Side-chain swaps in a nanobody against an Oceanobacillus DUF2922 protein

The starting design was a 122-residue nanobody (VHH), modelled with its CDR3 lying against a helix and a strand of the target, a DUF2922 domain-containing protein from Oceanobacillus. Every structure and binding verdict here was computed, with no experiment behind it.

Target sequence: MKITYSILYKNGHEDIVVQPLNDDNFKRIQKINGVIQTSIENNLDGRVTIGDESTDVKTIRLSEVARVHYQFSEE

Starting nanobody: QVQLQESGGGLVQAGGSLRLSCAASGTTSLILAKGWYRQAPGKERELVASIFSSGSTNYADSVKGRFTISRDNAKNTVYLQMNSLKPEDTAVYYCAVQRIVNPPTLEYRTYWGQGTQVTVSS

Structure prediction before any mutation:
């Protein structure tokens, strides 16, 4: 299972980040998604790092985000 | 709602084998993990084996090398192959699935089957 984050920034730019979801990272990703939700709901300047830990990650300043779209797929 | 239908339990002699099956129906998307638990009389329910959506497996120490969890994603079915059965394996065996019910937060719910009795005679 993986999460594809589609991140729309306030300036209209968009990032797409693929995050693998497994038994080793599940709790960490729950916490990250919690930070995203809390920061957007309360208009906070939070930061998260998401992506494939070894090959492709992005650190995202949540105060610059207009929307996050979550898509789940089996692989 | 996920509905779970278990089969394959019964009475077997020590050293024998059984294969449990659990078919999932209803809302079967976003299944995070599937597993088998067991509960003997007067004991707490314990994990026997689990398989995560990634394919990673986990086993209780008491069943390692004897039990194998597997799945058929096309049939939404999980299996437990139980070999070299011992009287101490006697219990009600429960199928369980964990399904994500709130995708943004990854909140999940556990759904349980009704259980199937496994009895291993000496």
């Amino acid at each position: 299972m993986k999460i594809t984050y589609s991140i729309l920034y306030k300036n209209g730019h968009e990032d797409i980040v693929v995050q693998p979801l497994n038994d080793d990272n599940f709790k960490r990703i729950q916490k990250i998604n919690g930070v995203i939700q809390t920061s957007i709901e309360n208009n906070l300047d939070g930061r998260v790092t998401i992506g494939d830990e070894s090959t492709d990650v992005k650190t995202i300043r949540l105060s610059e985000v207009a929307r996050v779209h979550y898509q789940f797929s089996e692989e | 709602q996920v509905q779970l239908q278990e089969s394959g339990g019964g009475l077997v002699q020590a050293g024998g084998s059984l294969r449990l099956s659990c078919a999932a129906s209803g809302t079967t998307s976003l299944i995070l993990a599937k597993g088998w638990y067991r509960q003997a009389p007067g004991k707490e329910r314990e994990l026997v084996a689990s398989i995560f959506s990634s394919g990673s497996t986990n086993y209780a120490d008491s069943v390692k090398g004897r039990f194998t969890i597997s799945r058929d994603n096309a049939k939404n079915t999980v299996y437990l192959q139980m070999n070299s059965l011992k009287p101490e394996d006697t219990a009600v065996y429960y199928c369980a699935v964990q399904r994500i019910v709130n995708p943004p937060t990854l909140e999940y719910r556990t759904y349980w089957g009704q259980g199937t009795q496994v009895t291993v005679s000496s």

Numbering runs sequentially along each chain, without an antibody scheme. In CDR3, L106 nestled among target residues I3, L21, F26, I29, Q30 and F72, and its backbone hydrogen-bonded to Q30. The backbone of P104 bonded to target N33. Binder L30 and P103 leaned on target F72, while L32, F52 and Y108 met F26. Each variant was compared with the parent, meaning the best design up to then.

For V101L/L106F, the predicted effect on binding was strongly unfavorable. The variant could not be placed reliably on the target. Binder V101 had made no lasting contact, whereas L106 was closely surrounded, so a rigid ring there may have been a poor fit.

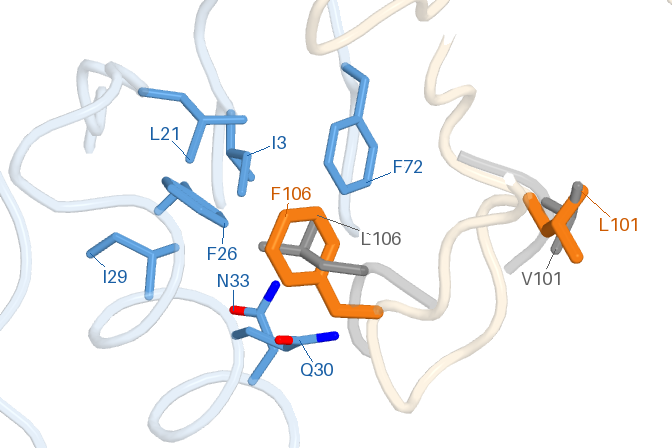
Binder swaps L106F and V101L near target L21, F26, I29 and F72, with old side chains gray, new ones orange and target residues blue. Dashes in these pictures mark polar contacts in a single prediction; the text goes by what most predictions agree on, which may be fewer bonds.

With L30Y/E107S, the binder was expected to bind less avidly. In CDR1, Y30 kept the contact with target F72 and reached E74, adding a backbone hydrogen bond. Position 107 only grazed target Q30 either way. The contacts did not explain the decline.

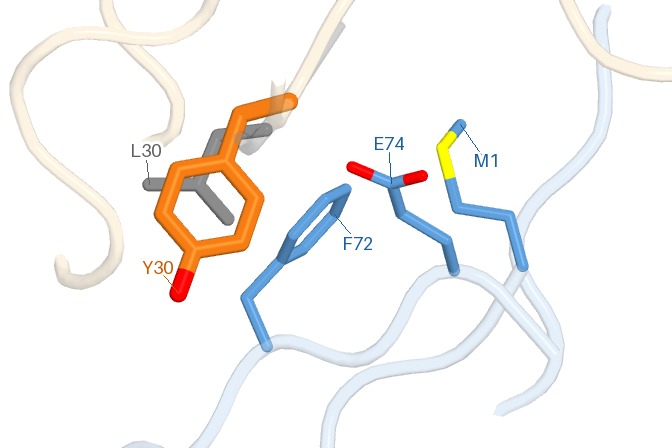
Binder L30Y with target M1, F72 and E74.

Looking at P104I/L106E, the computed verdict was very unfavorable. No trustworthy pose emerged. Glutamate would have put a charge in leucine's greasy site, and losing the proline that rested on target Y70 may have loosened CDR3.

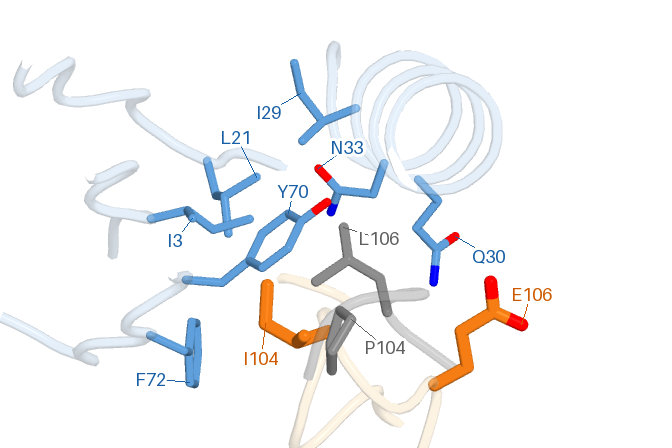
Binder L106E and P104I near target I29, Q30, N33, Y70 and F72.

S53R/Y108W had a strongly unfavorable predicted effect. S53 in CDR2 had touched target M1, and Y108 had touched F26. Both replacements were bulkier, but the pose was too uncertain to show whether either caused crowding.

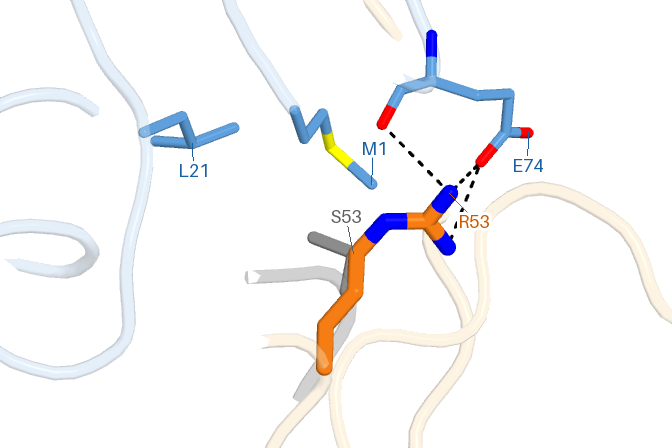
Binder S53R with target M1, L21 and E74.

With P104V/L106F, the binder was predicted to hold on far less well. Its placement was again unreliable. Phenylalanine at 106 had now featured in two such results, which cast suspicion on it, though losing the proline beside target N33 and Y70 could also have mattered.

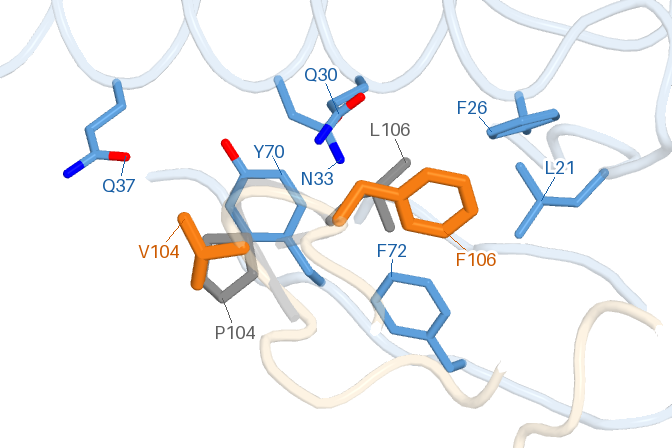
Binder L106F and P104V near target F26, Q30, N33, Y70 and F72.

For L32D/Y108L, the computed verdict was very unfavorable, with no dependable pose. Both original residues had rested on target F26. Aspartate is a poor partner for that nonpolar ring, so I would suspect it first.

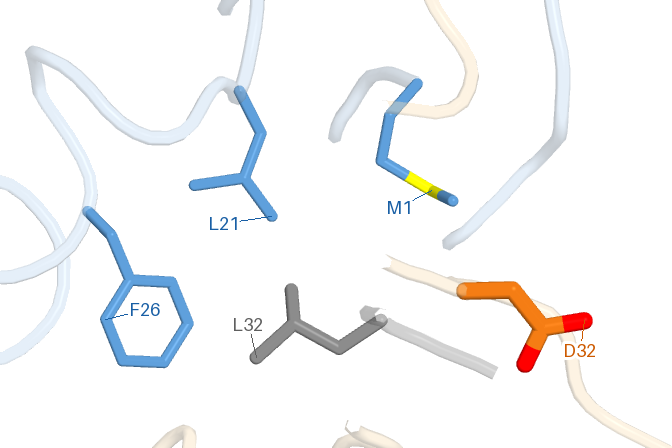
Binder L32D with target M1, L21 and F26.

The predicted effect of S54N/T105K was unfavorable. Binder S54 had only brushed target N22 and D23, and T105 had brushed Q30. N54 settled against N22 and K105 reached Q37, so the drop came despite fuller contact and had no evident cause.

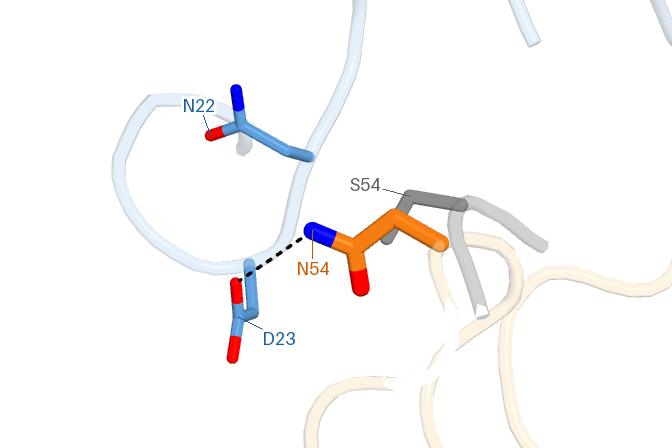
Binder S54N with target N22 and D23.

With S54L/T105Q, the binder was expected to bind less tightly. The model was unsure where it sat. Leucine offers no side-chain hydrogen bond to the polar target pair N22 and D23, which may have contributed.

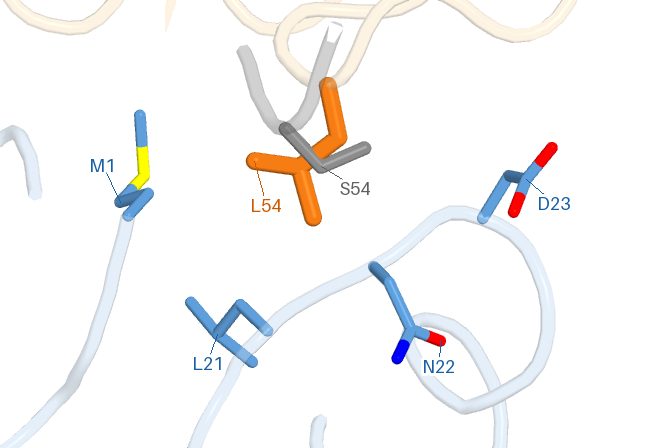
Binder S54L with target M1, L21, N22 and D23.

Looking at P104Y/L106M, the modelled verdict was unfavorable. Y104 still met target Y70 but lost the backbone bond to N33. Flexible, nonpolar M106 kept most of leucine's contacts, including the Q30 bond, but lost F72. Either loss could have accounted for the result.

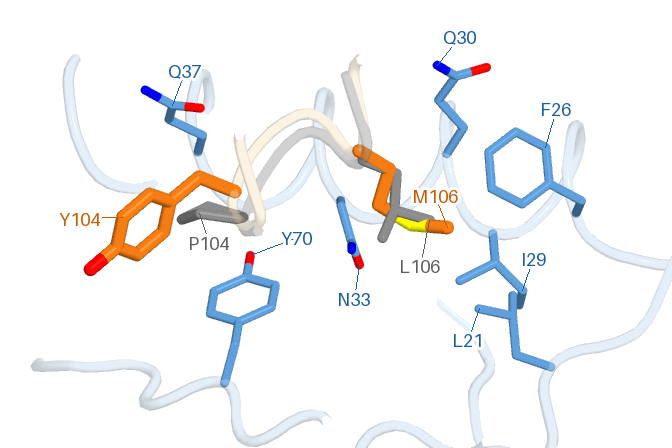
Binder L106M and P104Y near target F26, I29, Q30, N33 and Y70.

I31T/L106Q had a strongly unfavorable effect on predicted binding. No convincing pose was found. Binder I31 had hardly met target M1, so the likelier culprit was the polar amide replacing leucine among the target's hydrophobic residues.

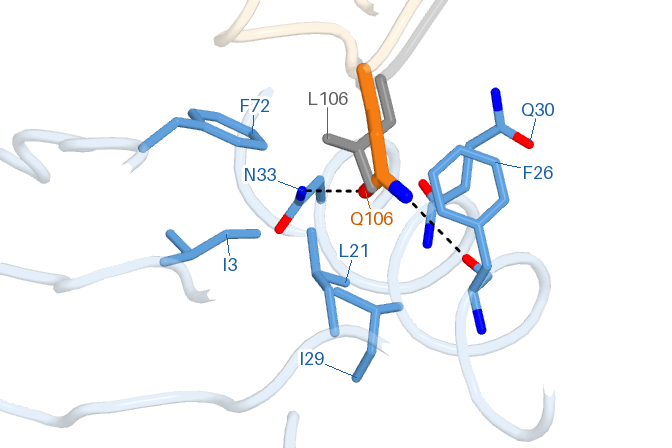
Binder L106Q with target I3, L21, F26, I29 and F72.

With I100Y/P103Q, the binder was predicted to bind much less avidly, and its position was uncertain. I100 had skimmed target M1, L21 and F72, and P103 had lain against F72. Tyrosine may have been too large, or glutamine too polar for that surface.

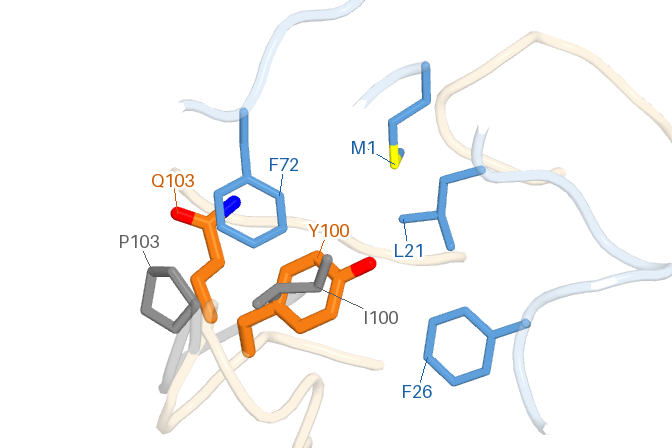
Binder I100Y and P103Q near target M1, L21, F26 and F72.

For L30Y/P103F, the computed verdict was favorable. Y30 spread along target F72, S73 and E74, hydrogen-bonding to the backbone of F72 and, through its own backbone, to E74. F103 kept the F72 contact and P104 joined in, while L106 lost I3. Since L30Y had also appeared in a poorer variant, the gain may have depended on having both aromatics around F72. This became the parent.

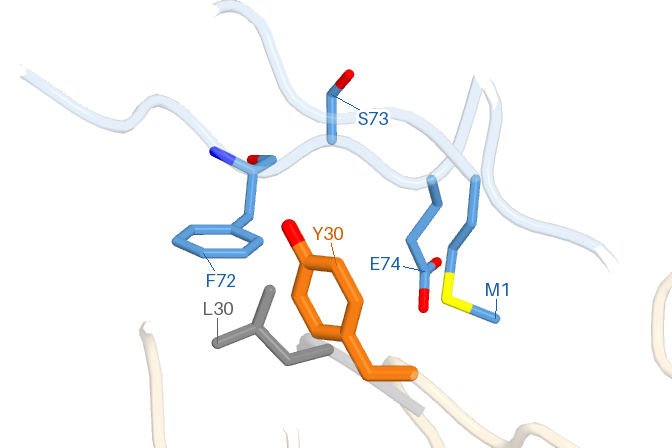
Binder L30Y with target M1, F72, S73 and E74.

F52Y/T105R had a favorable predicted effect. Position 52 stayed against target D23, but R105 traded threonine's glancing Q30 contact for contact with Q37 and a salt bridge to E41. Elsewhere, binder L32 gained N22 and I100 gained L21, while L106 eased off I29 and Q30. The salt bridge was a plausible reason, as the earlier lysine had shown none, though R105 was never tested alone. Both swaps were carried forward.

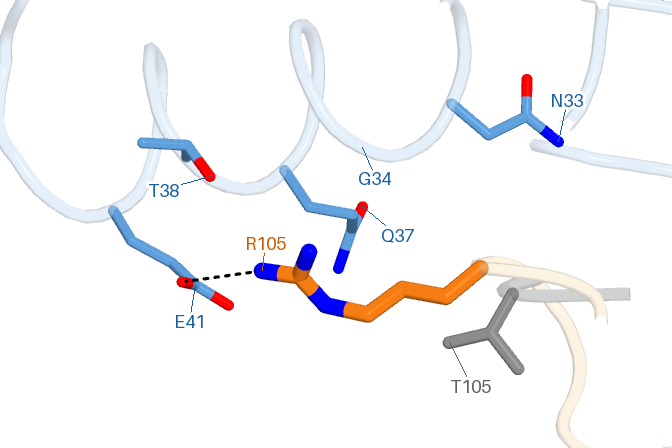
Binder T105R with target N33, Q37, T38 and E41.

With E107S/Y108I, the binder was expected to bind more avidly. Position 107 remained on the fringe of target F26 and Q30, and I108 met F26 as tyrosine had. The unchanged contacts gave no explanation, and E107S had earlier been part of a decline. This variant became the parent.

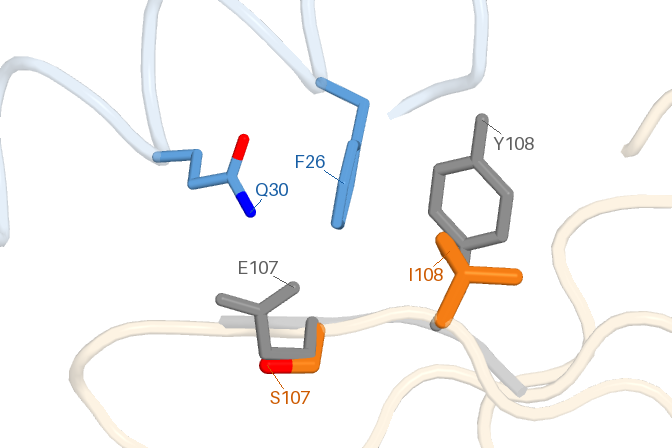
Binder E107S and Y108I with target F26 and Q30.

Looking at S53R/L106V, the predicted verdict was unfavorable. R53 went beyond serine's light contacts to rest on target M1 and form a salt bridge and hydrogen bond with E74. V106 retained F26, F72 and the Q30 bond, and sat closer against Q30. However, binder S54 lost a hydrogen bond to D23 and P104 lost Q37, which may have outweighed the gains.

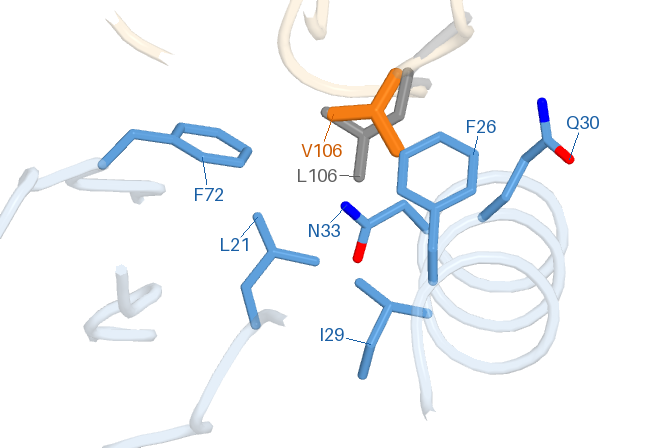
Binder L106V with target L21, F26, I29, Q30 and F72.

The computed effect of Y30S/S107D was strongly unfavorable. S30 kept target F72 and the backbone bond to E74, but gave up tyrosine's packing with M1, S73 and E74 and its bonds to the F72 and S73 backbone. D107 only grazed Q30. Although L106 regained I29 and Q30, P104 lost F72, and both P104 and R105 lost Q37. Removing the tyrosine seemed the likelier cause.

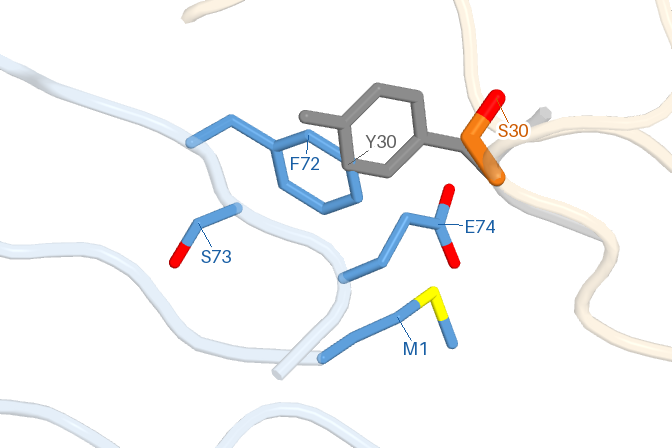
Binder Y30S with target M1, F72, S73 and E74.

The best design overall carried L30Y/F52Y/P103F/T105R/E107S/Y108I. It had a confidently modelled interface and was predicted to bind far better than the start.

Final nanobody: QVQLQESGGGLVQAGGSLRLSCAASGTTSYILAKGWYRQAPGKERELVASIYSSGSTNYADSVKGRFTISRDNAKNTVYLQMNSLKPEDTAVYYCAVQRIVNFPRLSIRTYWGQGTQVTVSS

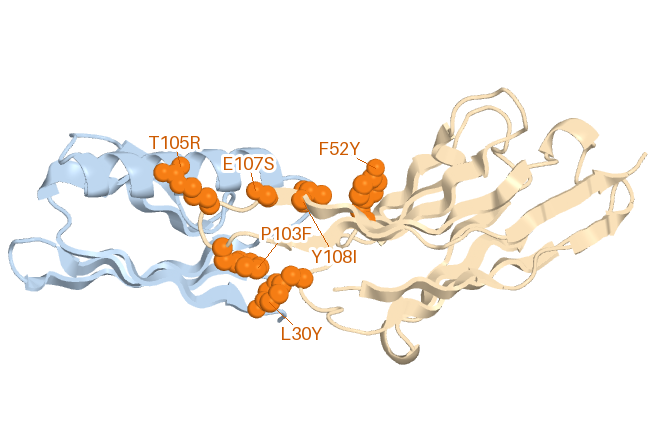
The final complex, with the target pale blue, the binder pale orange and side chains differing from the start as orange spheres.

Swaps always came in pairs, so preferences at single positions are inferences. The predictions favor nonpolar cover for target F26 and F72. Binder L106 touched both, with L32, I100 and I108 around F26 and the aromatics Y30 and F103 at F72. Around that core, they favor tyrosine at 30 for bonding to the target's strand, proline at 104 with its backbone bond to N33, arginine at 105 for E41, and serine at 54 for D23.

The main thing to avoid is replacing L106: every variant that did so was predicted to bind worse, especially with a charged, polar or aromatic substitute. The predictions also argue against giving up P104, putting a charge at 32 or shrinking Y30. Extra contacts alone were a poor guide, and even a new salt bridge accompanied weaker predicted binding when existing contacts slipped.